Engineer: This site mixes exposed aromatic and aliphatic side chains with several acidic ones, so a binder has to cover a greasy surface while accommodating the charges around it. The target is an HNH endonuclease signature motif containing protein from Actinomycetes, and the binder is a nanobody.

Target sequence: MEFAPPQGHGRALVRVRRGQRQFREHLLAEQGQVCAFSGPAPERVLEAGHLYSYAQLGTHLRHGGLMLRRDIHRLFDDGMLSVSPSRLSVDVAPELARYPQYGRLHGQELHLRLRSEQVDWLAQHWQEHRATPM

Starting nanobody: QVQLVETGGGLVQAGGSLRLSCAASGNISSIFINGWFRQAPGKQRELVAAISRGGSTDYADSVKGRFTISRDNTKGSVYLQMNSLKPEDTAVYYCAAFSPGRGGRLQEYWGRGTQVTVSS

Modelled complex:
């Protein structure tokens, strides 16, 4: 059973909803109706994906995200898709590459000009999912 | 490890100004985001201002136009200039730093906090 007291709940929730809309609007304005990995897509299947944990930080920093198709977003979060820091190109995990719609993305340039902050976050994503310590 | 120490808190009259400083030590090159948070008695801790190492900022609506966050990228020191202070700004202010961790999570580092009291 959920109940949401209007007073305390309302202020925090309103800020979160406004911030998420502004974050999405900024990404759409800068990147267009384009998935960063797969290219043009209908707006209704695109999500504003954070490059860092929003739950921990509580804010939508500019350039802290990418516009992503929903399936691409899930695959990125799971590390099945990543960005090579040396080439700044899409890297598709071997187990995903057997599916042509995803495998064809491997080695492709992203569909946006990356900002330094995005490159920083993507390099950390790469370190976690590809450059494991041996 | 990163260690954070806040300074600059105190008692000030409404309409006054304070400048909070946050000194960082340890692996400061790993910090991607700095923030100031505050917590008033009986309330949840809330974000006041955040700054990325690339210079992007965000502010709580209640402080926008009055508070300014800045960062010395060389030293990793972070500042909060608080102008036009109001009694509702009274809280413990915490300096925070965030670096990449596992699973897309952030490693969080927090200072002990500094009290800011604004009298009417």
């Amino acid at each position: 059973m959920e109940f949401a007291p209007p007073q305390g709940h309302g202020r925090a929730l309103v800020r979160v909803r406004r911030g998420q809309r502004q974050f999405r609007e900024h990404l759409l304005a800068e990147q267009g109706q384009v998935c960063a990995f797969s290219g043009p897509a209908p707006e209704r299947v695109l999500e504003a994906g954070h490059l860092y944990s929003y739950a921990q930080l509580g804010t939508h920093l500019r350039h802290g995200g990418l516009m992503l198709r929903r399936d691409i977003h899930r695959l990125f979060d799971d590390g099945m898709l990543s960005v090579s820091p040396s080439r700044l190109s899409v890297d598709v995990a071997p187990e995903l590459a057997r599916y042509p719609q995803y495998g064809r993305l491997h080695g492709q340039e992203l569909h946006l000009r990356l900002r330094s902050e995005q490159v920083d976050w993507l390099a950390q994503h790469w370190q976690e999912h590809r450059a494991t310590p041996m | 490890q990163v260690q954070l120490v806040e300074t600059g808190g105190g008692l000030v009259q409404a309409g006054g100004s304070l400048r909070l400083s946050c000194a960082a030590s340890g692996n400061i090159s790993s910090i991607f985001i700095n923030g100031w948070f505050r917590q008033a008695p009986g309330k949840q801790r809330e974000l006041v201002a955040a700054i990325s190492r690339g210079g992007s900022t965000d502010y709580a609506d209640s402080v926008k136009g009055r508070f300014t966050i800045s960062r010395d990228n060389t030293k990793g020191s972070v500042y909060l200039q608080m102008n036009s202070l109001k009694p509702e700004d009274t809280a413990v202010y915490y300096c925070a730093a965030f670096s990449p961790g596992r699973g897309g999570r952030l490693q969080e580092y927090w200072g002990r906090g500094t009290q800011v009291t604004v009298s009417s």

How do the two meet?

Analyst: Every structure and every effect on binding here is a computational judgment, drawn from a model's assessment of the interface rather than from measurement. Numbering runs sequentially along each chain, without an antibody scheme.

The binder's F32 and I33 in CDR1 and P100 and L106 in CDR3 gather around target W121, which sits on a helix. CDR2 makes polar contacts with target E117 and D120, while CDR3 also reaches target Y52, S53, Q56 and E128.

Engineer: What does R53Y, in CDR2, do to the binder's affinity for the target?

Analyst: It lowers the predicted affinity sharply. Binder R53 forms a salt bridge with target D120, and with tyrosine there the nanobody has no reliable placement. A neutral ring cannot replace that charge pairing, which probably accounts for the loss. The starting design remains the parent sequence.

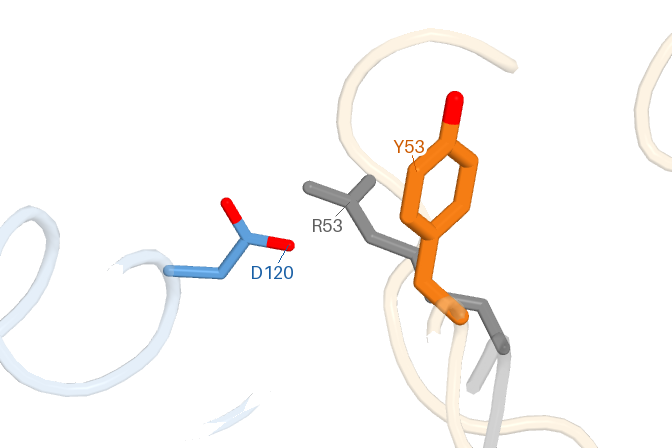
R53Y beside target D120, with the old side chain in gray, the new one in orange and the target in blue. Throughout, dashed lines are the polar contacts of just the one model drawn; the text follows the consensus of the predictions, so the two can differ.

Engineer: If L106A went into CDR3, would the complex be more or less stable?

Analyst: Less stable, by prediction, so leucine stays. Binder L106 rests against target Y52, Q56 and W121, and its backbone hydrogen bonds to that same Q56. The mutant's binding geometry is uncertain, but alanine is presumably too short to fill the space between those side chains.

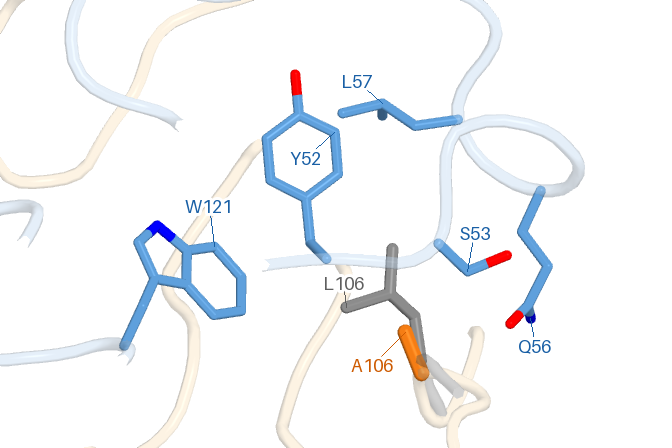
L106A laid onto the earlier design's pose, with target Y52, Q56 and W121.

Engineer: True or false: compared with the parent sequence, Y59W/G104R changes binding very little.

Analyst: False; predicted binding improves, and this mutant becomes the parent sequence. In CDR3, G104 makes a backbone-to-backbone hydrogen bond with target S53. Arginine keeps it, lies against target L51 and Y52, and adds a salt bridge to target D77. In CDR2, Y59 only grazes target R15, and tryptophan finds no consistent partner. The contacts point to the arginine, but the two replacements arrive together, so neither can be credited alone.

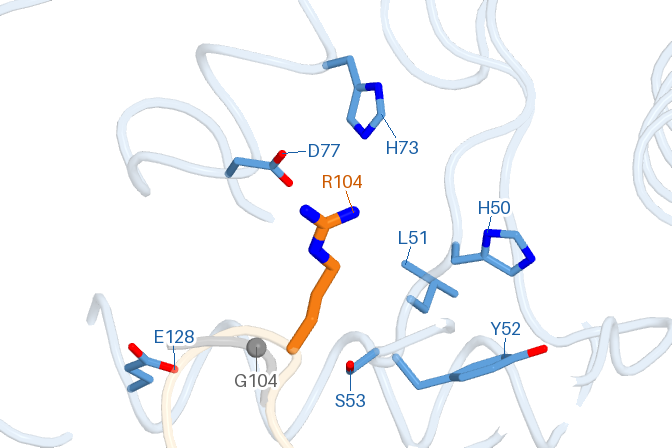
G104R with target L51, Y52, S53 and D77.

Engineer: What does S56D, in CDR2, do to affinity?

Analyst: It raises the computed affinity and is carried forward. Binder S56 hydrogen bonds to target E117. Aspartate instead settles against the target loop at L61, R62 and H63, hydrogen bonding to both the backbone and side chain of H63. Elsewhere, binder D61 gains a salt bridge to target R18, and binder S52 loses its packing against target E117. The new carboxylate lies near that glutamate's like charge, a cost the added contacts seem to outweigh.

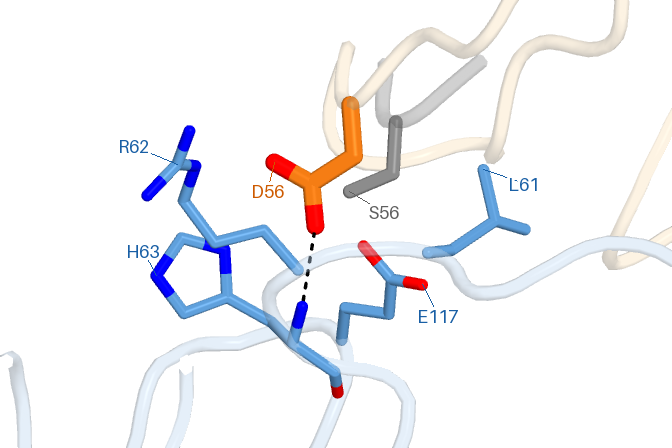
S56D with target L61, R62, H63 and E117.

Engineer: With I33V/R102K, would the complex be more or less stable?

Analyst: Less stable in the model, so neither replacement is kept. Binder I33 contacts target Y52, L57, L61 and W121, and valine, one carbon smaller, no longer reaches Y52. At binder position 102 in CDR3, arginine and lysine both just brush target E128. Binder R104 gains a hydrogen bond to the backbone of target H50, but binder S52 loses its bond to target E117, and binder P100 comes away from target W121. Looser packing is a plausible cause, though the pair's effects are not separated.

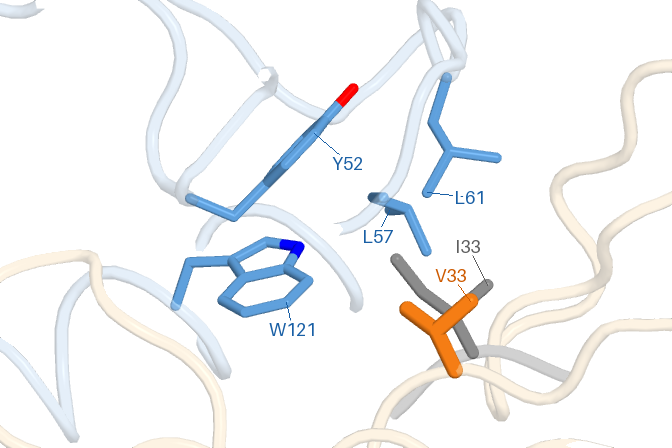
I33V with target Y52, L57, L61 and W121.

Engineer: True or false: T57I, in CDR2, changes binding very little.

Analyst: True, as predicted. Threonine and isoleucine alike make only glancing contact with target L61, so the extra hydrophobic surface probably has little to cover. The salt bridge between binder D61 and target R18 disappears at no evident cost. The parent sequence keeps threonine.

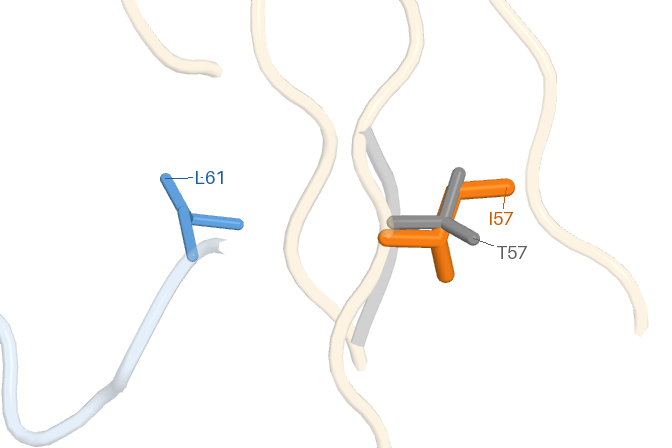
T57I beside target L61.

Engineer: What does R105L, in CDR3, do to affinity?

Analyst: Nothing meaningful; predicted affinity holds steady, and the parent sequence is unchanged. Either side chain merely skims target S53 and Q56. That marginal role may be why the position tolerates losing its charge.

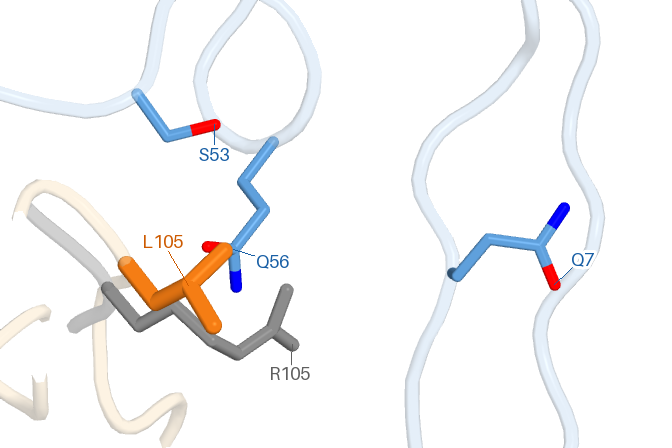
R105L with target Q7, S53 and Q56.

Engineer: If F32R went into CDR1, would the complex be more or less stable?

Analyst: Much less stable, the model predicts, so phenylalanine stays. Binder F32 lies across target D120, W121 and Q124, whereas the mutant cannot be placed with confidence. Arginine could in principle pair with the aspartate, but this helix face appears to prefer a broad nonpolar ring.

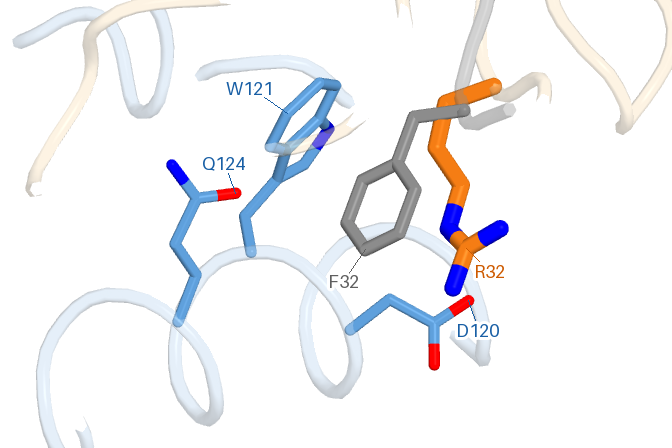
F32R with target D120, W121 and Q124.

Engineer: True or false: P100T, in CDR3, makes little difference to binding.

Analyst: False; predicted binding deteriorates badly, and the replacement is dropped. Binder P100 sits against target W121 and Q124, and the threonine mutant yields no dependable arrangement of the complex. Proline offers a compact nonpolar ring and restricts the backbone, so both packing and loop shape may suffer.

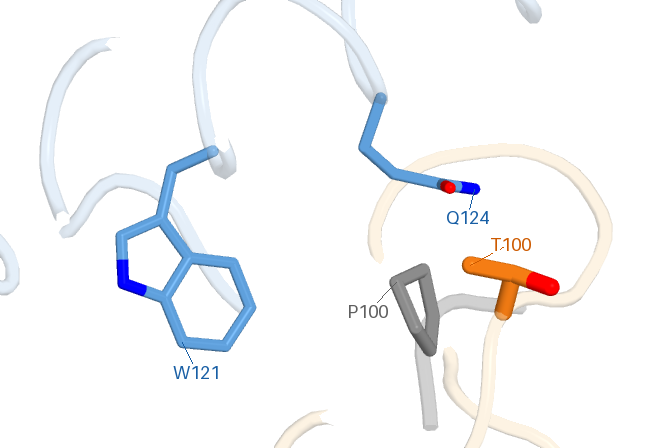
P100T with target W121 and Q124.

Engineer: What does D58G, in CDR2, do to affinity?

Analyst: It raises predicted affinity greatly, giving a new parent sequence. Binder D58 hydrogen bonds to target T59, while glycine only lightly meets target T59, H60 and L61. The backbone of binder G54 gains a hydrogen bond to target E117, and the salt bridge from binder D61 to target R18 is lost. These contacts do not explain so large a gain. Possibly glycine lets CDR2 settle better, or spares the cost of stripping water from a carboxylate.

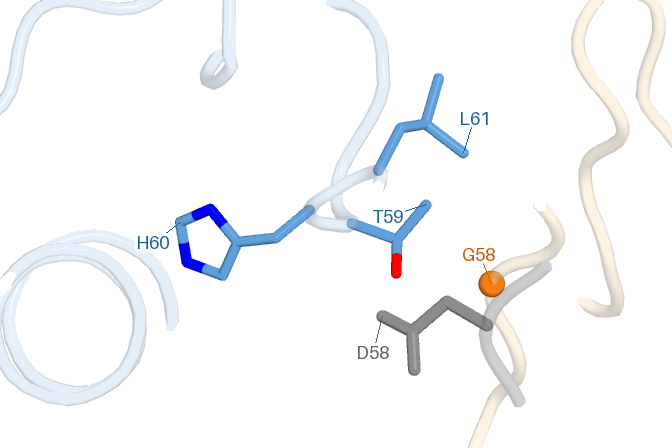
D58G with target T59, H60 and L61.

Engineer: Would A50H, also in CDR2, make the complex more or less stable?

Analyst: Far less stable, as computed, so alanine is retained. Binder A50 scarcely reaches target L57 and T59, and histidine presses against target T59 and L61. Meanwhile, binder I33 parts from target Y52, binder D56 parts from target L61, and binder G54 loses its bond to target E117. The larger side chain seems to make its own contacts by pushing its neighbors out of place.

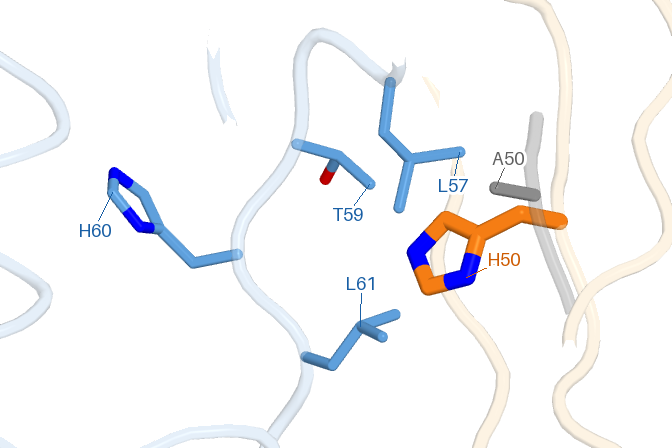
A50H with target L57, T59, H60 and L61.

Engineer: True or false: G54N/T57F, both in CDR2, changes binding very little.

Analyst: False; modelled binding deteriorates steeply, and the parent sequence stands. Asparagine trades the glycine's backbone bond to target E117 for packing against that residue and a hydrogen bond to target D120. Binder position 57 stays at the fringe of target H60 and L61. Binder D56 gains a bond to the backbone of target R62 but loses one to target H63. Binder S52 also loses its bond to target E117, and binder I33 its contact with target Y52. CDR2 may be shifting unfavorably, and either replacement could be responsible.

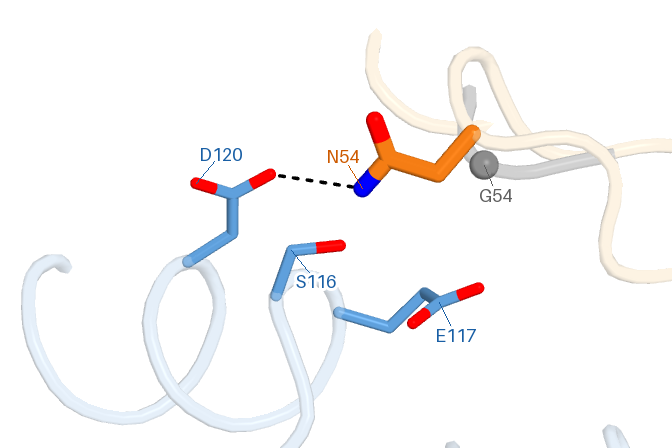
G54N with target S116, E117 and D120.

Engineer: What does D56Y do to affinity?

Analyst: It lowers the expected affinity, so aspartate stays. Tyrosine lies against target R62, H63 and E117 and removes the like-charge pairing, but gives up the aspartate's contact with target L61 and its hydrogen bonds to target H63. Serine also lacks those bonds, which suggests that they matter more here than bulk or relief from repulsion.

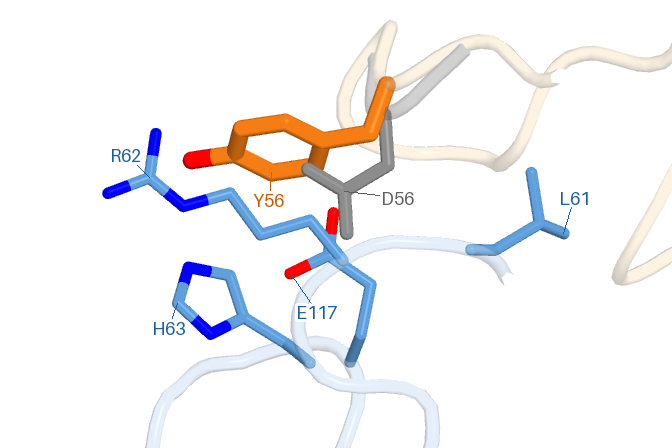
D56Y with target L61, R62, H63 and E117.

Engineer: If F32R/E108A went into the binder, would the complex be more or less stable?

Analyst: Much less stable by prediction, and neither is adopted. Binder R32 touches target W121 and Q124 but loses the phenylalanine's contact with target D120, forming no salt bridge there. In CDR3, alanine removes the hydrogen bond from E108 to target Q56. Binder W59 gains a backbone bond to target T59, while binder I33 and P100 separate from target Y52 and W121, respectively. F32R alone fares very poorly in an earlier parent sequence, so it may suffice to explain this, and the cost of E108A is unknown.

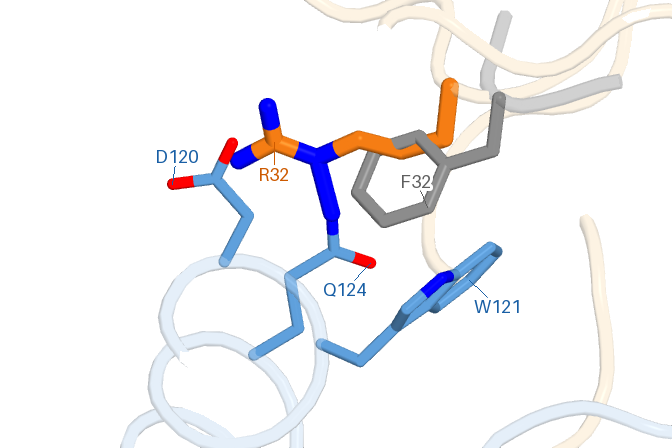
F32R with target residues D120, W121 and Q124.

Engineer: True or false: F32L changes binding very little.

Analyst: False; predicted binding falls a long way, and the mutant is set aside. Of the phenylalanine's target partners, D120, W121 and Q124, leucine keeps only W121. Binder R105 gains contact with target Q56, but binder I33 again loses target Y52, and binder P100 loses target W121. Together with the arginine mutants, this suggests that the position needs the ring's breadth and shape, and that hydrophobicity alone is insufficient.

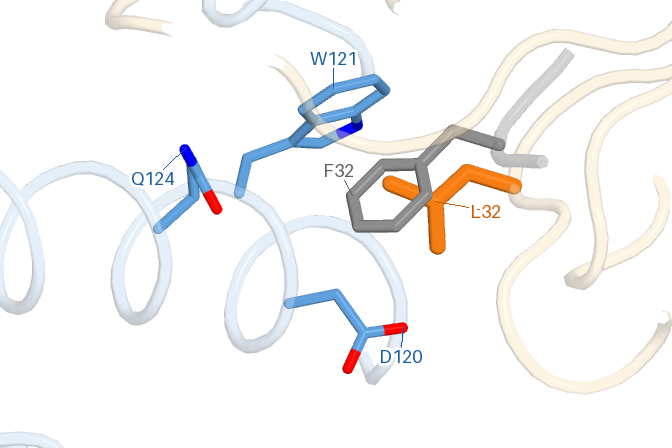
F32L with target D120, W121 and Q124.

Engineer: Which design comes out best overall?

Analyst: The one carrying S56D/D58G/Y59W/G104R. It is predicted to bind far better than the starting nanobody, and its interface is modelled with confidence.

Final sequence: QVQLVETGGGLVQAGGSLRLSCAASGNISSIFINGWFRQAPGKQRELVAAISRGGDTGWADSVKGRFTISRDNTKGSVYLQMNSLKPEDTAVYYCAAFSPGRGRRLQEYWGRGTQVTVSS

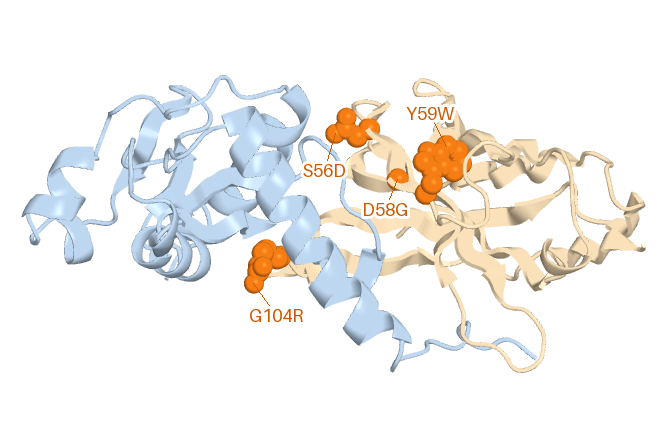
The whole final complex, with the target in pale blue, the binder in pale orange and the side chains that differ from the start as orange spheres.

Engineer: What does this target want from a binder?

Analyst: The predictions favor a closely fitted nonpolar cluster around target W121, made of an aromatic ring at binder position 32, proline at 100, leucine at 106 and probably isoleucine at 33. Around it they favor polar side chains with specific partners: binder R53 for target D120, binder D56 for target H63 and, on the evidence of a paired replacement, binder R104 for target D77.

They also favor small residues in CDR2, with alanine at 50, glycine at 58 and possibly glycine at 54. Binder positions 57 and 105 accept isoleucine and leucine, respectively, without predicted benefit. The changes to avoid are trimming the nonpolar cluster, putting polar or charged groups into it, swapping R53 or D56 for tyrosine, and adding bulk at binder position 50, where new contacts come at the expense of existing ones.